Substitution by substitution: a nanobody against a DUF6911 family protein

The target is a DUF6911 family protein from Pseudomonadota, and the binder is a nanobody of 125 residues. Every structure and every binding effect described here is a computed prediction; nothing was measured in a laboratory. Residue numbers simply count along each chain as shown, so they are not a standard antibody scheme.

Target: MKFLLSWVIEDKGGHTYSFNWDFLKNLLINLKNSRGSITLSIIDRETGITSLQTQAENNNYLLTLEDETEDEIDIKSYFNELGEQGQIEILGDYWDKRQVTNDYSMILDMFSQYYLTGDINRDYIK

Starting design: QVQLVESGGGSVQAGGSLRLSCAASGKTYRIKVYGWFRQAPGKEREGVAALPIPSQNPYYADSVKGRFTVSLDNAKNTVYLQMNSLKPEDTALYYCAANLANLSLDFLEDAYVYWGQGTQVTVSA

Predicted structure:
């Protein structure tokens, strides 16, 4: 698996094709209590999850992925069907509150799974 | 992979117009923001325009606001920079760039992953 990692945290961004888990984990730690996004992509993959992204503001997190099949890309996200309805602003856009979680540990775990295996537990993904 | 190729540069007299094009190829569906940057001789590269996808709120540098317009032709995967009322200080090498993160903040050059080779714009007095 060949990864591309890109990020913007507050006023600083970057990208790299070469990194370890500790580097990615530190970006995720820096996103806590901050605003920004982190995107991890498998750029040599033809099908499956080709991109995992979190967007964060005020310790509210979105988690989205791009799932490529033979003929299409399906964009999926964290979604809590039992969550409170309404909208919340994250990074200048309005989102369904049910797409938003304050569970940083879940975000960290999803990125760990994707980095290690190229896949994630989809129980919370719609 | 994404590749970006700029075109449409050239020489024009002050007050004139040019339209730059940036043709994107490869896995263009991964692009979340298109950006235009420029670098004048002896100066640092600076942001000119940014177009988040979908294109709802373009950003412009103050020095070009009202004169430049960024747009996207989805069918051709081509982003445009329409430059009107050109001034000698607009003389620069113009770059198209692409960002994989949808973050509608300032011109964060370091977040732009893919870059074209640039197209020269020269505006004579």
């Amino acid at each position: 698996m060949k990864f591309l990692l890109s990020w913007v945290i507050e006023d600083k961004g970057g990208h790299t094709y070469s990194f370890n888990w500790d580097f990615l984990k530190n970006l995720l730690i820096n996103l806590k209590n901050s605003r920004g996004s982190i995107t991890l992509s498998i750029i040599d993959r033809e099908t499956g999850i080709t991109s995992l992204q979190t967007q964060a503001e005020n310790n509210n997190y979105l988690l989205t992925l791009e799932d490529e099949t033979e003929d299409e890309i399906d964009i999926k996200s964290y979604f809590n069907e039992l969550g409170e309805q309404g909208q919340i602003e994250i990074l200048g856009d309005y989102w369904d509150k049910r797409q938003v979680t304050n569970d940083y540990s879940m975000i960290l775990d999803m990125f760990s799974q994707y980095y290690l295996t190229g896949d994630i537990n989809r129980d919370y993904i719609k | 992979q994404v590749q970006l190729v700029e075109s449409g540069g050239g020489s024009v007299q002050a007050g004139g117009s040019l339209r730059l094009s940036c043709a994107a190829s490869g896995k263009t569906y991964r692009i979340k923001v298109y950006g235009w940057f420029r670098q004048a001789p002896g100066k640092e590269r600076e942001g000119v325009a940014a177009l988040p996808i979908p294109s709802q709120n373009p950003y412009y540098a103050d020095s070009v606001k009202g004169r430049f317009t960024v747009s996207l032709d989805n069918a051709k995967n081509t982003v445009y920079l329409q430059m009107n009322s050109l001034k000698p200080e607009d003389t620069a090498l113009y770059y198209c760039a692409a960002n994989l993160a949808n973050l509608s903040l300032d011109f964060l050059e370091d977040a732009y992953v893919y870059w074209g080779q640039g197209t020269q714009v020269t505006v004579s007095a």

The substitutions below fall in two binder loops: CDR1, around residues 27 to 33, and CDR3, roughly residues 97 to 114. The starting design has no trustworthy modelled placement on the target, so its contacts can't be listed residue by residue. It serves as the first template, and each mutant is compared with the best design so far.

The first mutant carries three CDR3 substitutions: Ala101 to Pro, Leu108 to Ser and Asp110 to Asn. None of the old residues has a contact we can rely on. The set is predicted to impair binding, so the template is unchanged. The new placement is just as unclear, so the contacts offer no explanation, and the three effects can't be separated.

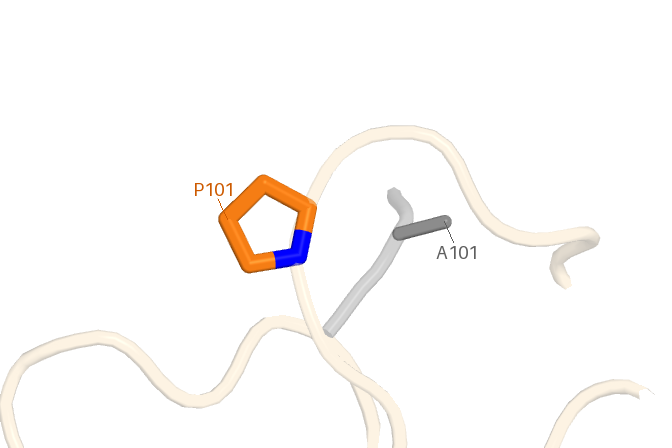
Ala101 to Pro, with the old side chain gray, the new one orange and the old binder laid onto the new pose; no target residue is close enough to be drawn. Here and below, any dashes link polar atoms that lie close in one sampled model; the text goes by what most predictions agree on, which may be fewer bonds.

Next comes Tyr112 to Ala, late in CDR3, which swaps a large aromatic side chain for a very small one. Again the template shows no dependable contact here. The predicted effect is negative, and the template stays. The lost aromatic bulk may matter, but the model shows no contact to confirm it.

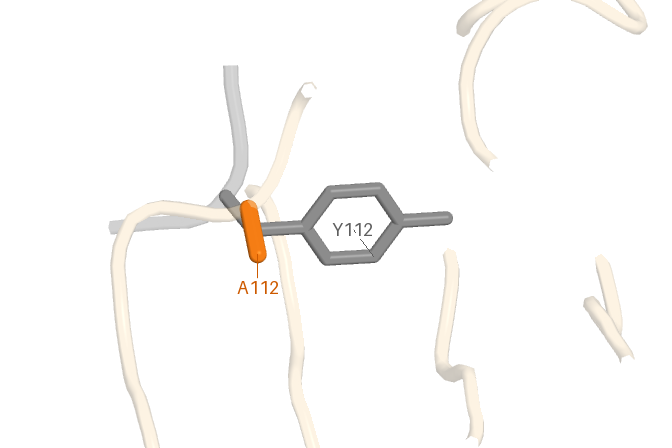
Tyr112 to Ala, with the old binder laid onto the new pose; no target residue is close enough to be drawn.

Asp110 to Asn is now tried alone. It removes a negative charge and keeps nearly the same size. The modelled interaction gets stronger, and this mutant becomes the template. The backbone of the binder's Asn110 now hydrogen-bonds to target His15. Since the backbone makes that bond, the side chain's role is probably indirect. The result also suggests that the trouble in the first mutant came from Pro101, Ser108 or both.

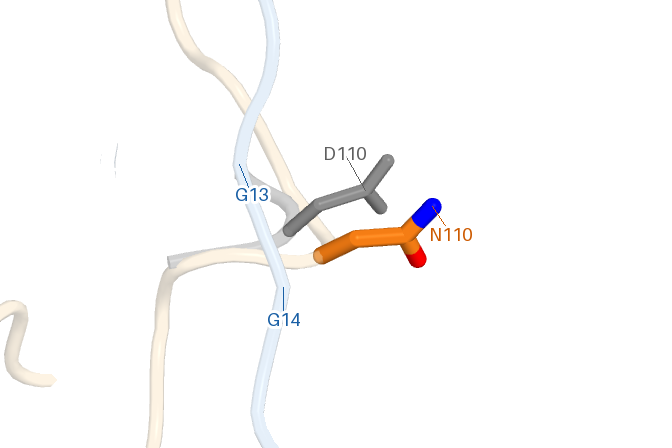
Asp110 to Asn, shown near target residues Gly13 and Gly14.

Leu103 to Asn puts a polar side chain in mid-CDR3, where the binder's leucine rests against target Val8. The predicted effect is neutral, so the template is kept. Asn103 still lies against Val8 and adds hydrogen bonds to the target's Arg35 and to the backbone of Glu10. Elsewhere, binder residues Pro54, Ser55 and Leu100 gain contacts with target Asp93 or Thr39. Perhaps the new polar contacts only make up for the lost greasy surface.

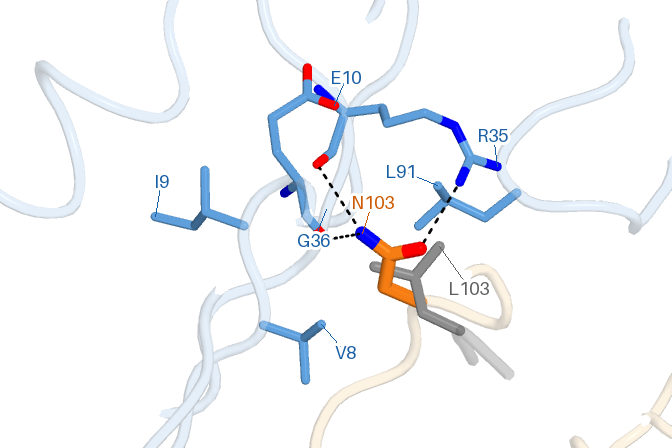
Leu103 to Asn, shown with target residues Val8, Glu10, Arg35 and Leu91.

Another triple mutant combines Tyr29 to Glu in CDR1 with Leu105 to Met and Asn110 back to Asp in CDR3. In the template, Tyr29 lies against target Glu66 and Ile73, Leu105 grazes Arg35, and the backbone of Asn110 bonds to His15. The modelled interaction gets much weaker, and the template remains. No reliable contact survives at the three sites. Undoing Asn110 alone would only restore the starting design, so the other changes probably add to the loss; a negative Glu29 near the target's Glu66 is one plausible cause.

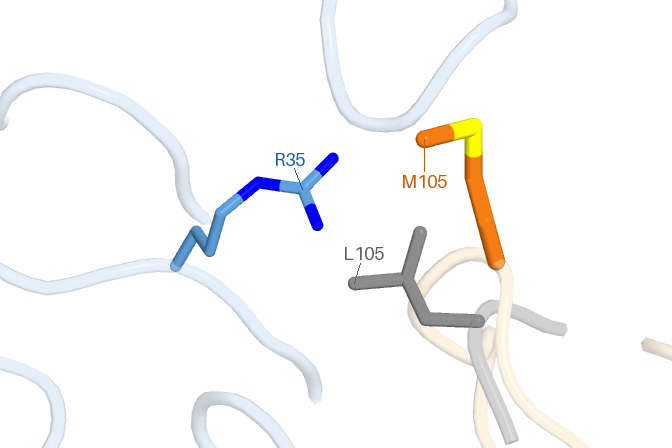
Leu105 to Met, from the mutant that also carries Tyr29 to Glu and Asn110 to Asp, shown with target Arg35.

Ala111 to Val adds a little hydrophobic bulk beside Asn110. The alanine only grazes target Trp7, Val8, Gly13 and Gly14. This substitution is predicted to improve binding, and the mutant becomes the template. Val111 now sits firmly against Gly13, so the larger side chain probably fills space that alanine left open.

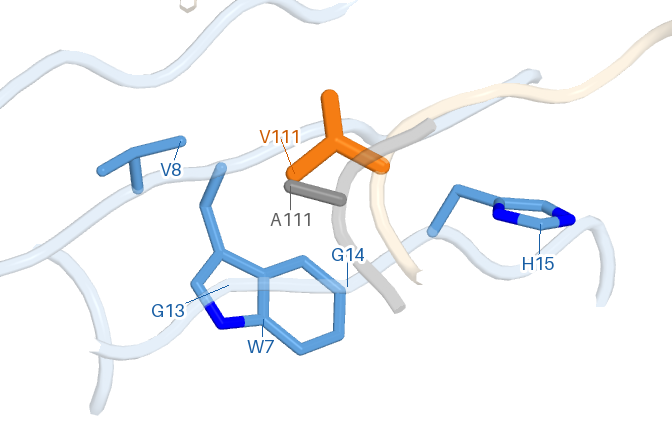
Ala111 to Val, shown with target residues Trp7, Val8, Gly13 and Gly14.

Arg30 to Leu goes back to CDR1. The arginine side chain hydrogen-bonds to the backbone of target Ile43 and Arg45 and forms a salt bridge with Glu68. The predicted effect is strongly negative, and the template holds. Leu30 has no dependable contact, and as an uncharged residue it can't replace the salt bridge.

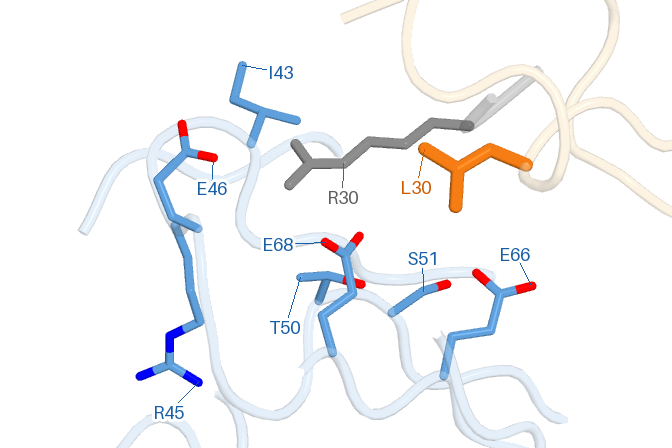
Arg30 to Leu, shown with target residues Ile43, Arg45, Glu66 and Glu68.

Ala101 to Val, Asn102 to Phe and Ser104 to Ala are then made together in CDR3. Ala101 rests against target Thr39, Asn102 lightly meets Gln53, and Ser104 has no steady contact. The modelled interaction gets far weaker, so the template is retained. Val101 and Phe102 keep much the same contacts, and Ala104 only brushes Leu91. Binder Leu108 does lose its contact with target Lys12, but that hardly explains so large a drop.

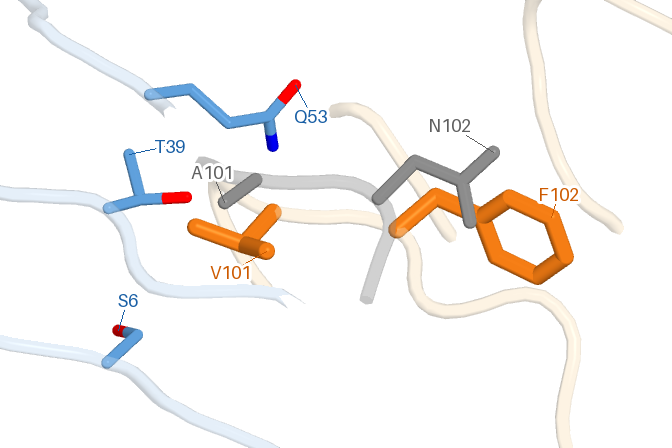
Ala101 to Val and Asn102 to Phe, shown with target residues Ser6, Thr39 and Gln53.

Three more CDR3 substitutions arrive as a group: Leu103 to Ile, Asp106 to Thr and Leu108 to Asp. Leu103 lies against target Ser6, Trp7, Val8 and Ser37, Asp106 has no steady contact, and Leu108 covers Val8 and Lys12. Together they are predicted to improve binding, and this mutant becomes the template. Ile103 keeps only Val8. Thr106 touches Val8 and hydrogen-bonds to the backbone of Asp11, while Asp108 does the same with the backbone of Gly13. Leu105 loses Val8. The added polar contacts may outweigh the lost hydrophobic ones, though the group can't be divided.

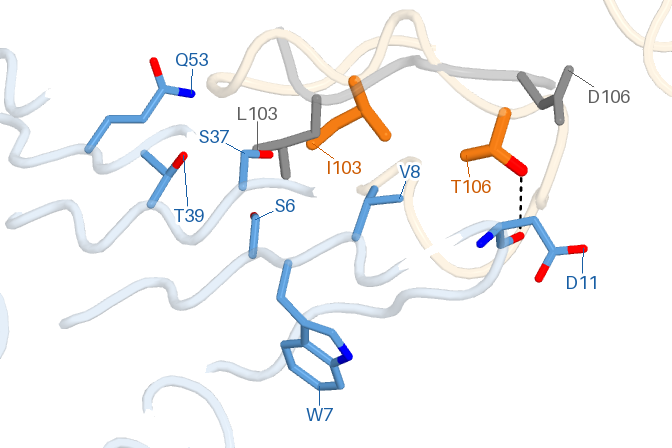
Leu103 to Ile and Asp106 to Thr, shown with target residues Val8, Asp11, Ser37 and Thr39.

Val113 to Ile lengthens a CDR3 side chain that rests against target Leu4 and His15. The predicted effect is strongly negative, and the template stands. Ile113 touches the same two residues, but Arg30 loses its bonds to the backbone of Ile43 and Arg45, and Asn99 loses Ser6. New hydrogen bonds from Tyr29 to Glu68 and Asn102 to Gln55 don't make up for this. The extra bulk may disturb the fit.

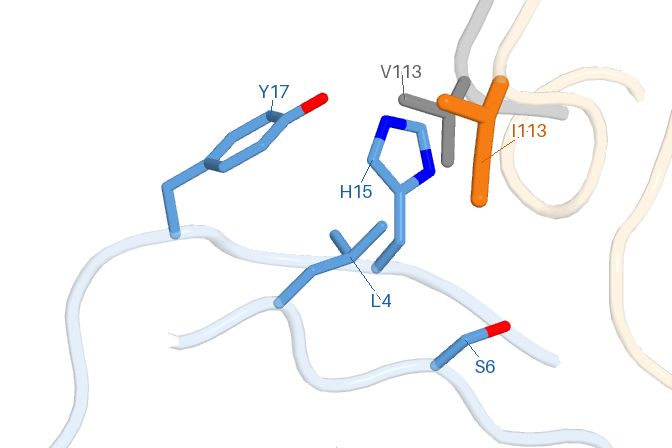
Val113 to Ile, shown with target residues Leu4, Ser6, His15 and Tyr17.

Ala101 to Val is now made alone, replacing the alanine that sits against target Thr39. It is predicted to impair binding severely, leaving the template as it was. Val101 turns to Ser6, Trp7, Val8 and Ser37, and Tyr29 and Gln1 pick up contacts. Meanwhile Lys27 loses its salt bridge with Glu46, and Arg30 its bonds to the backbone of Ile43 and Arg45. Valine is probably too bulky here.

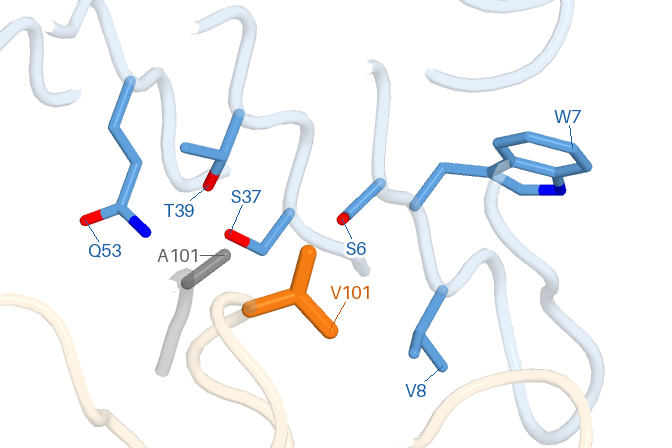
Ala101 to Val, shown with target residues Ser6, Val8, Ser37 and Thr39.

Leu100 to Asn changes a hydrophobic CDR3 residue that rests against target Leu4. The modelled interaction gets weaker, and the template is unaltered. Asn100 makes only slight contact with Leu4, Ser6 and Ser41. Tyr29 gains a hydrogen bond to Glu68, but Arg30 loses the one to the backbone of Ile43. A polar side chain is likely a poorer partner for Leu4.

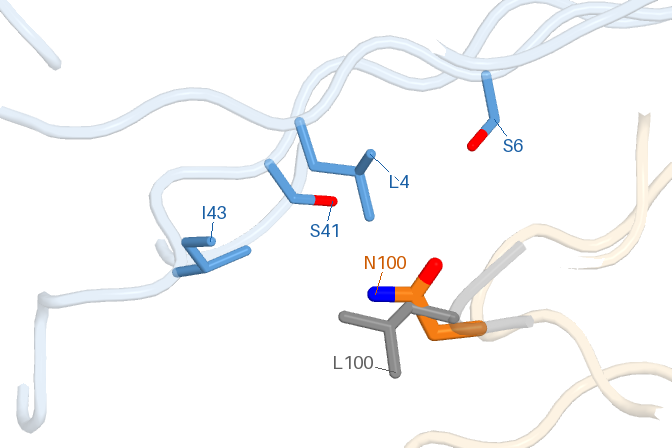
Leu100 to Asn, shown with target residues Leu4, Ser6, Ser41 and Ile43.

Arg30 to Thr tests a small polar residue where arginine holds Glu68 and the backbone of Ile43 and Arg45. The predicted effect is again strongly negative, so the template persists. Thr30 has no dependable contact. Like leucine, it lacks the positive charge, which fits both results.

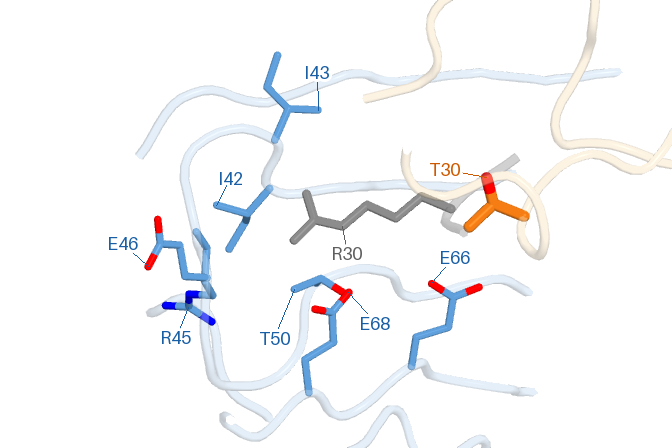
Arg30 to Thr, shown with target residues Ile43, Arg45, Glu66 and Glu68.

Arg30 to Thr returns with Asn102 to Phe and Ser104 to Ala. Besides the arginine contacts just described, Asn102 grazes target Ser37 and Gln53, and Ser104 has nothing steady. The modelled interaction gets much weaker, and the template is kept. The whole pose shifts: Phe102 reaches Leu91 and its backbone bonds to Ser37, but the contacts of Lys27 with Glu46, Asn99 with Ser6 and Ala101 with Thr39 vanish. Losing the charge at position 30 would account for much of this, as it did alone.

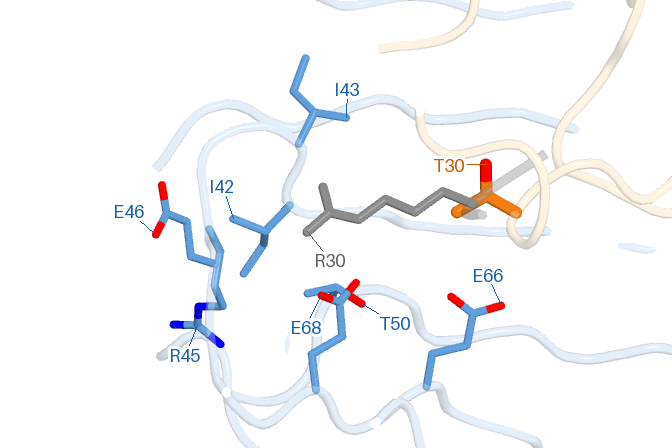
Arg30 to Thr, from the mutant that also carries Asn102 to Phe and Ser104 to Ala, shown with target residues Ile43, Arg45, Glu66 and Glu68.

Leu100 to Asn, Ala101 to Val and Asn102 to Phe are combined next, altering residues that meet target Leu4, Thr39 and, lightly, Ser37 and Gln53. This mutant is predicted to impair binding, and the template remains in place. The pose moves, Asn100 and Phe102 make only slight contacts, and Val101 rests on Val8 and Ser37. Lys27 swaps Glu46 for Glu68, while Arg30 loses both backbone partners. The first two substitutions are each unfavorable alone, so Phe102 can't be judged.

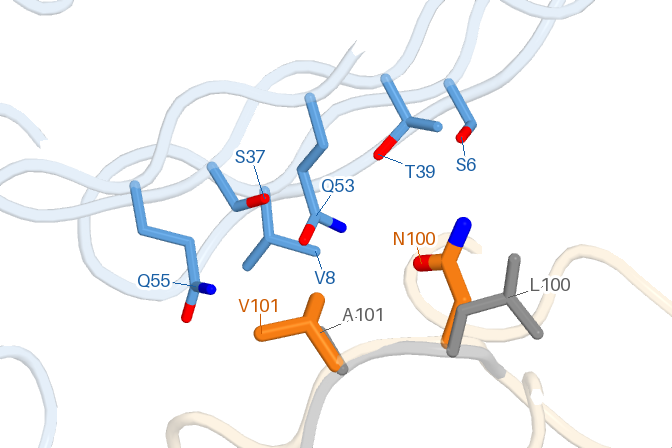
Leu100 to Asn and Ala101 to Val, with the old binder laid onto the new pose, shown with target residues Ser6, Val8, Thr39 and Gln53.

Tyr29 to Asp, Ile103 to Ser and Leu105 to Met form another set. Tyr29 lies against target Ile73, Ile103 against Val8, and Leu105 has no steady contact. The predicted effect is strongly negative, and the template doesn't change. The pose shifts, Asp29 and Ser103 keep only faint contacts, and Arg30 trades its backbone partners for Thr50 and Glu66. Two small polar residues probably replace the lost hydrophobic surface poorly, but the shares can't be separated.

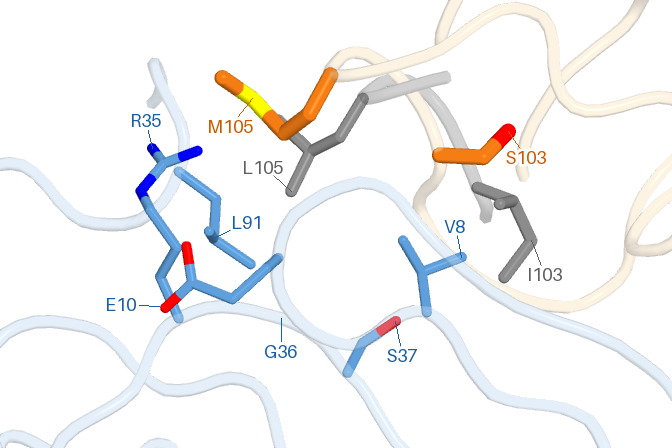
Ile103 to Ser and Leu105 to Met, from the mutant that also carries Tyr29 to Asp, shown with target residues Val8, Arg35, Ser37 and Leu91.

The best design is therefore the template carrying Leu103 to Ile, Asp106 to Thr, Leu108 to Asp, Asp110 to Asn and Ala111 to Val. It is predicted to bind far better than the starting design, with moderate confidence in its modelled interface.

Best design: QVQLVESGGGSVQAGGSLRLSCAASGKTYRIKVYGWFRQAPGKEREGVAALPIPSQNPYYADSVKGRFTVSLDNAKNTVYLQMNSLKPEDTALYYCAANLANISLTFDENVYVYWGQGTQVTVSA

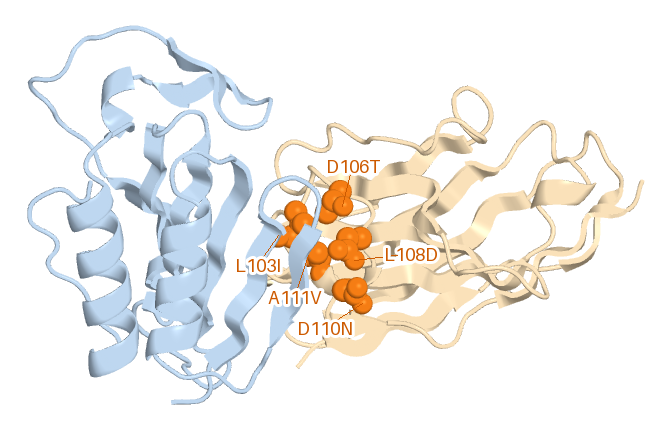
The whole complex, with the target pale blue, the binder pale orange and the side chains that differ from the starting design as orange spheres.

What does this target want from a binder? The predictions favor a positively charged CDR1 facing its acidic patch. Arg30 matters most clearly, since both uncharged replacements fail alone. Lys27 and Lys32 form modelled salt bridges with Glu46 and Glu66, though neither was varied. Tyr29 is best left aromatic; acidic residues there appear only in poor combinations. In CDR3, the predictions favor a hydrophobic residue at 100 against Leu4, a small alanine at 101 near Thr39, and valine at 113, where even isoleucine seems too much. Asn110 and Val111 each help alone, and Tyr112 is worth keeping. Ile103, Thr106 and Asp108 work as a group beside Val8, Asp11 and Gly13, but their separate worth is unknown; position 103 at least tolerated asparagine in an earlier template. Avoid removing the charge at 30, adding bulk at 101 or 113, or placing acids at 29.